The site on bacterial ribosomal protein uL22 posed a mixed chemical problem. It set a strand, with backbone groups available for hydrogen bonding, beside a helix rich in asparagine. A binder had to cover small nonpolar side chains while accommodating the polar and positively charged groups around them.

Target sequence: MQVRALARGVRMSPQKARLVVDAIRGRAAVEALAFLDTSPKAASEVVAKILRSALANAANNFSLNTDGMVVVTATADKGPTLPRRFRPRARGQAGVIEKKTTHITVVVSNDIEPTRRGYKRKPA

Starting nanobody sequence: QVQLVETGGGLVQAGGSLRLSCATSGFISDDNVLGWYRQAPGKERELVASITDEFIEIYADSVKGRFTISRDNAKNTISLEMNSLKPDDTAVYYCNIYDRSDPKERNWGQGTQVTVSS

Predicted starting complex, target first:
């Protein structure tokens, strides 16, 4: 059983988000949360919320035991670039600031063993 | 006493699209988790999609990339946009609201039938 959680248009660059999601892919979900909760990166807070939402849904809507779940997918894809100021573009103006966004996807599963270890499992 | 009314179901050919809407009679709060569920004949009710107060979207793998959930707190509505429909999507679709602190206490609508013909 897999549970997919998606946050669209997160205000961060895909490169920064990818560093965080790459660190949790293939790990036990409990260990991934422990890593994310101790990481100082801004992206870690967002990814932790997404992972918690996936686990809460697994427990509440699929009646799954979340203690054994593994992060089987963790991706950061480029979302739309948001303009900071909206107006007709004029050549040579330095006032246009583009804000990158990222779509972050986390999938957890109860039928796969962890493939990466670097964190201790926390008790629930 | 929250009431939920699903609309937008119907008959559609495979590959088609439908948009379901659910109106609630009560307030949608920050603690509410809103979702769409479905039940085919002889099967258990399953989550299709949910959306949290932080606008995190949860999807069943069976609807991956085809369905989109949204919420409009100002209108007290949730919606499910269903694209690339398959005969396997045939079911009664229910919307549901629950409080995150008490996820076992659920309020269900009467549902709307979605039938996808091949």
């Amino acid at each position: 059983m897999q549970v997919r959680a998606l946050a669209r248009g997160v205000r961060m660059s895909p490169q920064k988000a990818r560093l965080v999601v790459d660190a949790i892919r293939g790990r036990a979900a409990v260990e991934a949360l422990a890593f994310l909760d101790t990481s100082p990166k801004a992206a870690s807070e967002v990814v932790a919320k997404i992972l918690r939402s996936a686990l809460a849904n697994a427990a509440n809507n699929f009646s799954l035991n979340t203690d054994g779940m593994v992060v089987v997918t963790a991706t950061a894809d480029k979302g739309p670039t948001l303009p900071r100021r909206f107006r007709p573009r004029a050549r040579g103006q330095a006032g246009v600031i583009e804000k990158k966004t990222t779509h972050i996807t986390v999938v957890v599963s109860n039928d796969i063993e962890p493939t990466r270890r670097g964190y201790k499992r926390k008790p629930a | 006493q929250v009431q939920l009314v699903e609309t937008g179901g119907g008959l559609v050919q495979a590959g088609g699209s439908l948009r379901l809407s659910c109106a609630t009679s009560g307030f949608i709060s920050d603690d509410n988790v809103l979702g769409w569920y479905r039940q085919a004949p002889g099967k258990e009710r399953e989550l299709v999609a949910s959306i949290t107060d932080e606008f995190i979207e949860i999807y069943a793998d069976s609807v991956k990339g085809r369905f989109t959930i949204s919420r409009d707190n100002a209108k007290n509505t949730i919606s499910l946009e269903m694209n690339s429909l398959k005969p396997d999507d045939t079911a009664v679709y229910y919307c549901n609201i629950y409080d995150r602190s008490d996820p076992k206490e659920r309020n269900w609508g009467q549902g709307t039938q979605v039938t996808v013909s091949s």

All structures and binding effects described here were computed, not measured. Numbering is sequential along each chain rather than by an antibody scheme, and residues belong to the binder unless assigned to the target. The starting nanobody, which served as the first lead, met both strand and helix through CDR2, with further contacts from the framework and CDR3.

## Trial 1: S50Y

S50Y replaced a CDR2 serine that hydrogen-bonded to target N57. Predicted association was strongly disfavored relative to the current lead. No reliable binding geometry emerged, possibly because the space against the helix could not hold an aromatic ring.

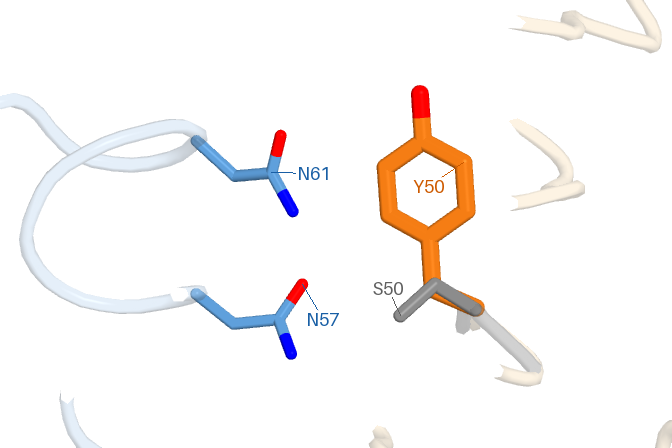
S50Y near target N57 and N61, with the old side chain in gray, the new one in orange and target residues in blue. Each close-up shows one of several predicted models, with close polar atoms joined by dashes; the text follows the consensus of the predictions, so the two can differ.

## Trial 2: I58V

I58V shortened a CDR2 side chain lying against target A5, S53 and N57. The change strengthened predicted binding and was carried forward. Valine, also β-branched, touched the same three residues between strand and helix, so the contacts did not explain the gain.

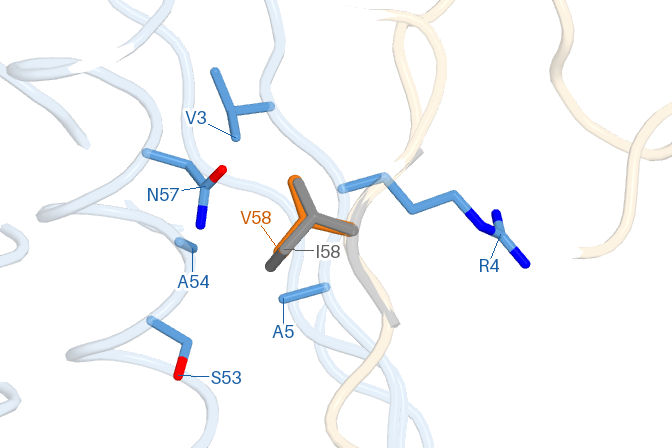
I58V among target V3, A5, S53 and N57.

## Trial 3: F55Q/Y98F

F55Q/Y98F altered F55 in CDR2, which grazed target L6, and Y98 in CDR3, which hydrogen-bonded to target N61. Judged against the current lead, the pair conferred greatly diminished predicted binding. Q55 remained peripheral, F98 rested against target N60, and Y59 lost its backbone hydrogen bond to target R4. Removing the tyrosine hydroxyl may have contributed, but the two changes were not separated.

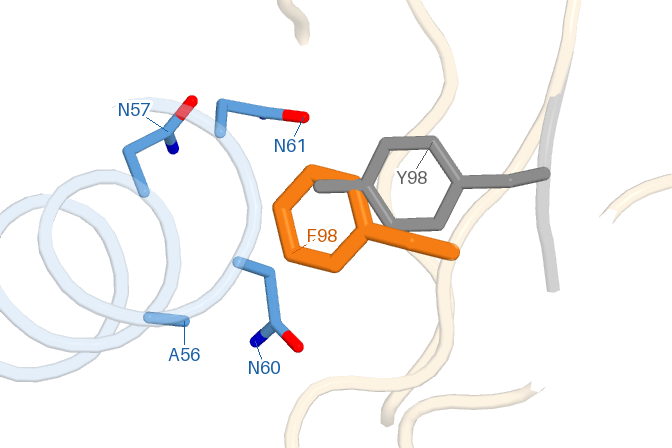
Y98F beside target N57, N60 and N61.

## Trial 4: T52G/Y98Q

T52G/Y98Q replaced a CDR2 threonine in light contact with target S53 and the tyrosine bonded to target N61. The variant showed a large loss in computed affinity. Neither new residue held a steady contact, and Y37 packing with target N61, the S50 bond to target N57 and P103 packing with target N60 all disappeared. This suggested a general loosening along the helix.

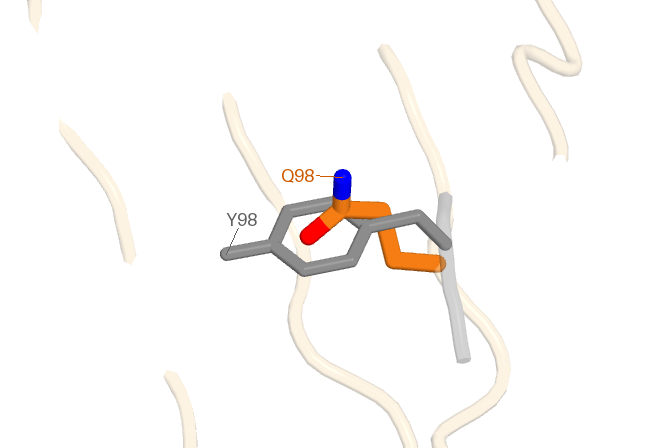
Y98Q, with the previous binder superimposed on the new pose and no target residue near enough to draw.

## Trial 5: Y59L

Y59L changed the CDR2 residue whose backbone paired with that of target R4. In the model, the variant appeared to bind much less strongly than the current lead. It could not be placed with confidence. Leucine offers the same backbone groups as tyrosine, so that hydrogen bond alone did not account for the loss.

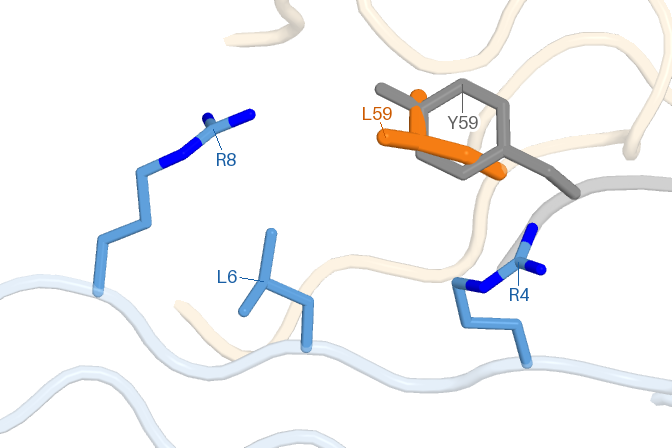
Y59L near target R4, L6 and R8.

## Trial 6: S50V/I56V/Y59M

S50V/I56V/Y59M altered the hydrogen-bond partners of target N57 and R4, along with I56, which lay against target K49, I50 and S53. With these changes in place, the target was predicted to be engaged far worse than by the current lead. No dependable complex was obtained. Crowding at position 50 or reduced nonpolar coverage at 56 was plausible, though neither was isolated.

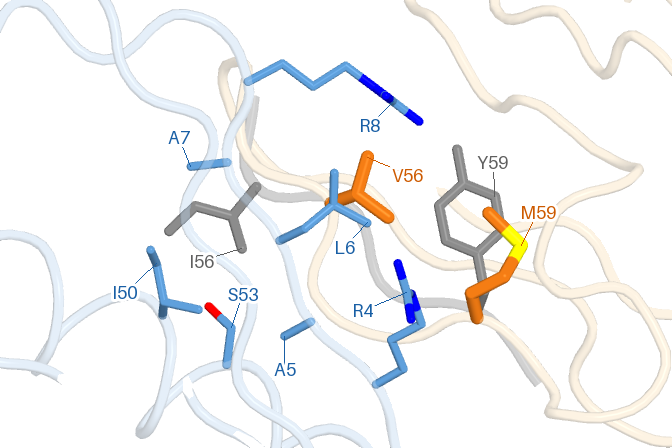
I56V and Y59M superimposed on the earlier pose, near target R4, L6, I50 and S53.

## Trial 7: V58I/Y59L/D99Y

V58I/Y59L/D99Y changed the valine touching target A5, S53 and N57, the backbone partner of target R4, and a CDR3 aspartate without steady contact. Predicted association was favored over the current lead, and all three changes were kept.

I58 met target V3, A5 and N57, L59 preserved the backbone bond, and Y99 made no lasting contact. Framework D61 gained a salt bridge to target R4, while L47 lost its packing with target N61 and F62, and S50 its bond to target N57. Y59L alone had fared badly and V58I undid an earlier gain, so either these substitutions depended on their context or D99Y compensated indirectly.

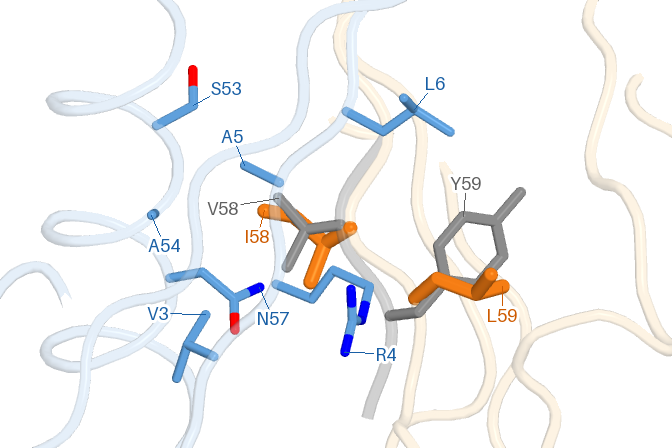
V58I and Y59L with target V3, R4, A5 and N57.

## Trial 8: T52D/L59Y/K104Y

T52D/L59Y/K104Y replaced the threonine grazing target S53, the leucine paired with target R4, and a CDR3 lysine with no stable contact. The combination weakened predicted binding. Contacts at the changed positions stayed the same, and L47 again met target N61 and F62, but the salt bridge from D61 to target R4 was lost. That loss may have outweighed the recovered packing.

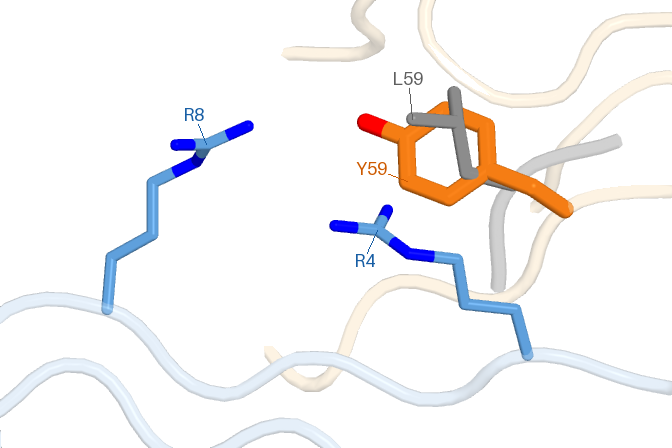
L59Y beside target R4 and R8.

## Trial 9: T52N/L59V

T52N/L59V again changed the residues that brushed target S53 and paired with target R4. Judged against the current lead, it conferred improved binding in the model, and both changes were retained. N52 and V59 reproduced the earlier contacts, which left the gain unexplained. Valine's preference for strand conformations might have supported the backbone pairing, but its contribution was not isolated.

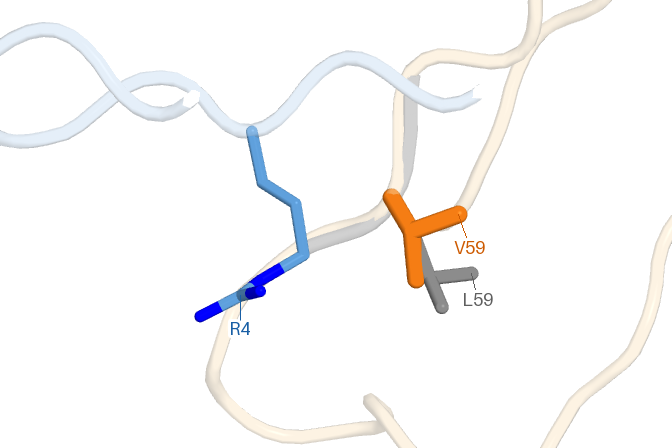
L59V next to target R4.

## Trial 10: F55V/E57S/R106K

F55V/E57S/R106K involved both CDR2 and CDR3. F55 grazed target L6 and A7, E57 paired with the backbone of target L6 and formed a salt bridge to target R8, and R106 hydrogen-bonded to target N61 and the backbone of target N60. Computed affinity fell sharply, and the binding geometry became uncertain. Serine lacks the charge for the salt bridge and lysine has fewer hydrogen-bond donors than arginine, so either could have contributed.

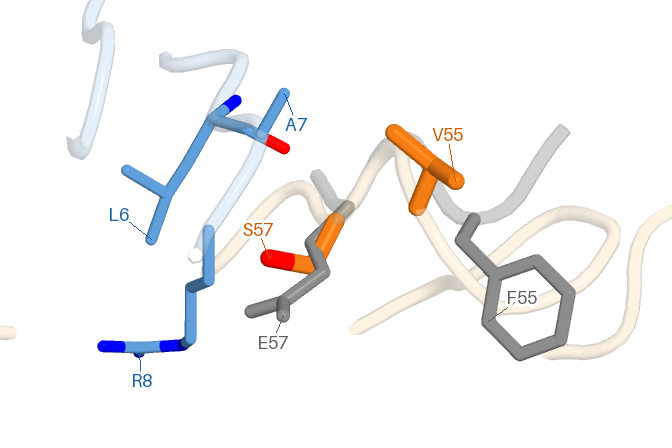
E57S and F55V superimposed on the earlier pose, beside target L6, A7 and R8.

## Trial 11: S50P/E57P

S50P/E57P replaced S50, by now only lightly touching target N57, and E57, the partner of target L6 and R8. The variant was predicted to bind far less strongly than the current lead. No reliable pose was found. Proline restricts the backbone and lacks an amide hydrogen, so it probably disturbed strand pairing as well as removing the charge at position 57.

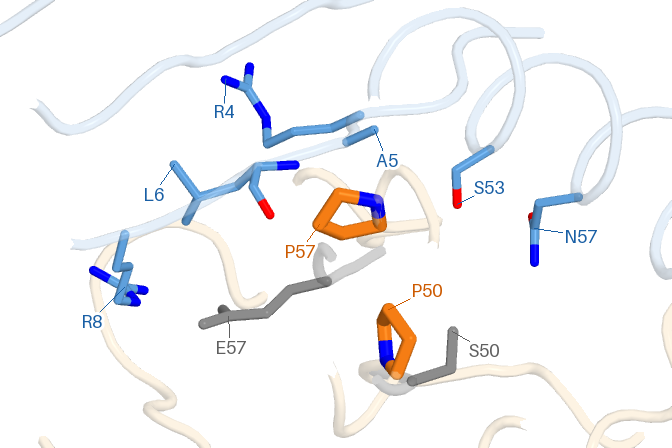
E57P and S50P superimposed on the earlier pose, near target L6, R8, S53 and N57.

## Trial 12: I58L

I58L moved the branch point of the side chain resting against target V3, A5 and N57. With leucine in place, modelled engagement was far worse than with the current lead, and the complex was poorly defined. Because isoleucine and valine had both served in leads, β-branching seemed to matter here beyond hydrophobicity.

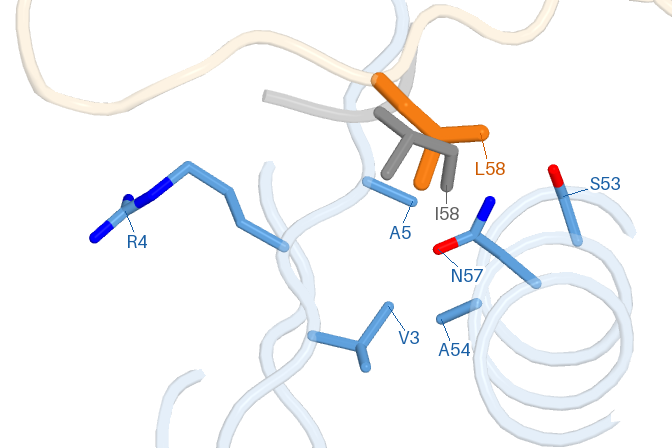
I58L among target V3, A5, S53 and N57.

## Trial 13: E57T/I58Y/Y98Q

E57T/I58Y/Y98Q changed the glutamate bridging to target R8, the isoleucine against target V3, A5 and N57, and a tyrosine skimming target N57, N60 and N61. Predicted association was heavily disfavored relative to the current lead. The variant had no trustworthy placement. Lost charge at 57 and excess bulk at 58 were both possible causes.

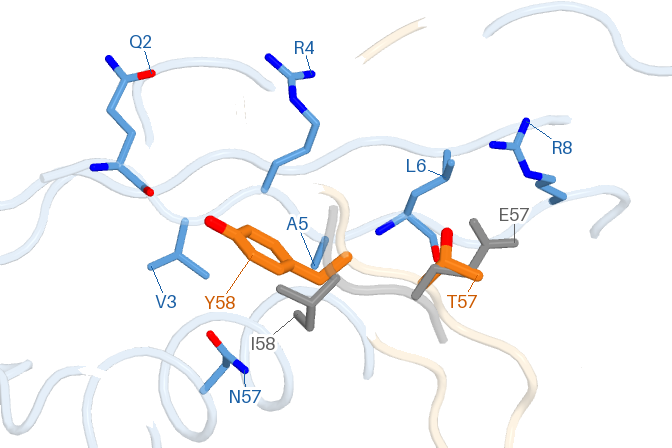
I58Y and E57T superimposed on the earlier pose, with target V3, A5, L6, R8 and N57.

## Trial 14: N52H

N52H enlarged a residue in marginal contact with target S53. It greatly weakened predicted binding. H52 settled against target S53 and N57, and F55 against target A7, but E54 lost its packing and salt bridge with target K49, and I58 no longer packed with target V3. The ring apparently gained contact by displacing more valuable interactions.

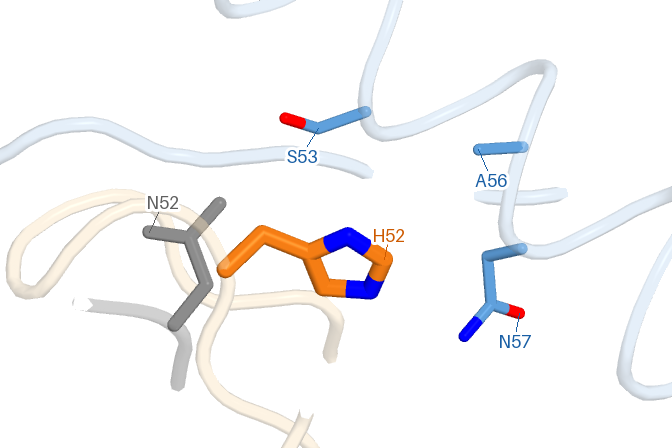
N52H beside target S53, A56 and N57.

## Trial 15: S50L

S50L replaced the serine brushing target N57. Compared with the current lead, it conferred much poorer predicted binding. L50 only grazed target N57 and N61, although L47 gained contact with target F62 and Y98 a hydrogen bond to target N61. These contacts did not explain the loss, but a larger nonpolar group may have been poorly suited to the neighboring amides.

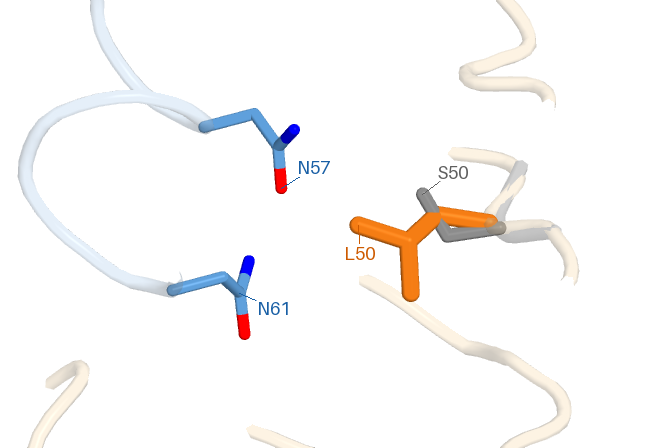
S50L near target N57 and N61.

## Trial 16: F55V/I56L

F55V/I56L altered the phenylalanine skimming target L6 and A7 and the isoleucine against target K49, I50 and S53. The result was a large loss in predicted affinity, with no well-defined complex. Leucine may have fitted the helix poorly, although F55V, also present in trial 10, could equally have been responsible.

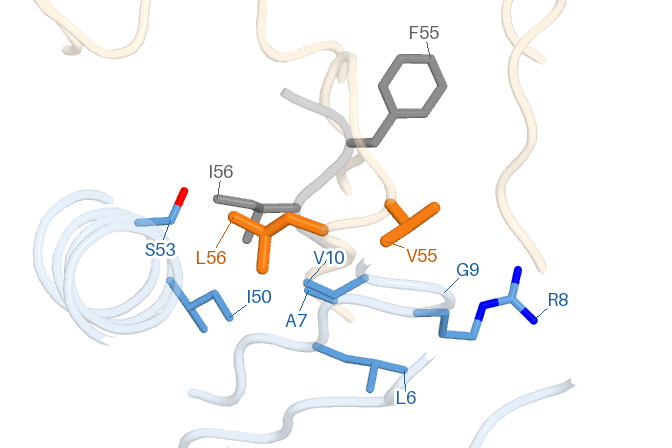
I56L and F55V with target L6, A7, I50 and S53.

## The resulting design and the target's preferences

The best design came from trial 9 and was predicted to bind far better than the starting nanobody, with a confidently modelled interface. It carried T52N/Y59V/D99Y, position 58 having returned to isoleucine.

Final sequence: QVQLVETGGGLVQAGGSLRLSCATSGFISDDNVLGWYRQAPGKERELVASINDEFIEIVADSVKGRFTISRDNAKNTISLEMNSLKPDDTAVYYCNIYYRSDPKERNWGQGTQVTVSS

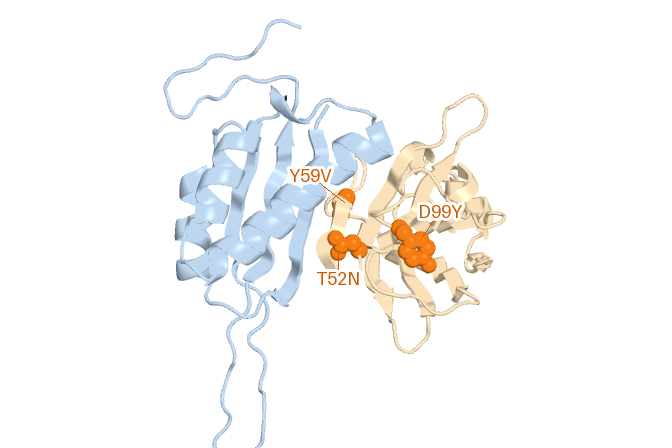
The final complex, with the target in pale blue, the binder in pale orange and side chains differing from the start as orange spheres.

The predictions favored a binder whose CDR2 paired with the target strand, through backbone bonds from positions 57 and 59 to target L6 and R4. Nonpolar packing came from I56 against the helix and a β-branched residue at 58 between helix and strand. Valine served at 59 in the best design, although the preference there appeared to depend on context. Acidic E54, E57 and D61 complemented target K49, R8 and R4, respectively, while Y37 and R106 hydrogen-bonded to target N61, and P103 and R106 held target N60.

The predictions also favored compact polar residues facing the helix, namely serine at 50 and asparagine at 52. Single changes argued against tyrosine or leucine at 50, histidine at 52 and leucine at 58. Combined changes argued, less specifically, against proline in the CDR2 strands and against replacing F55, I56, E57, Y98 or R106.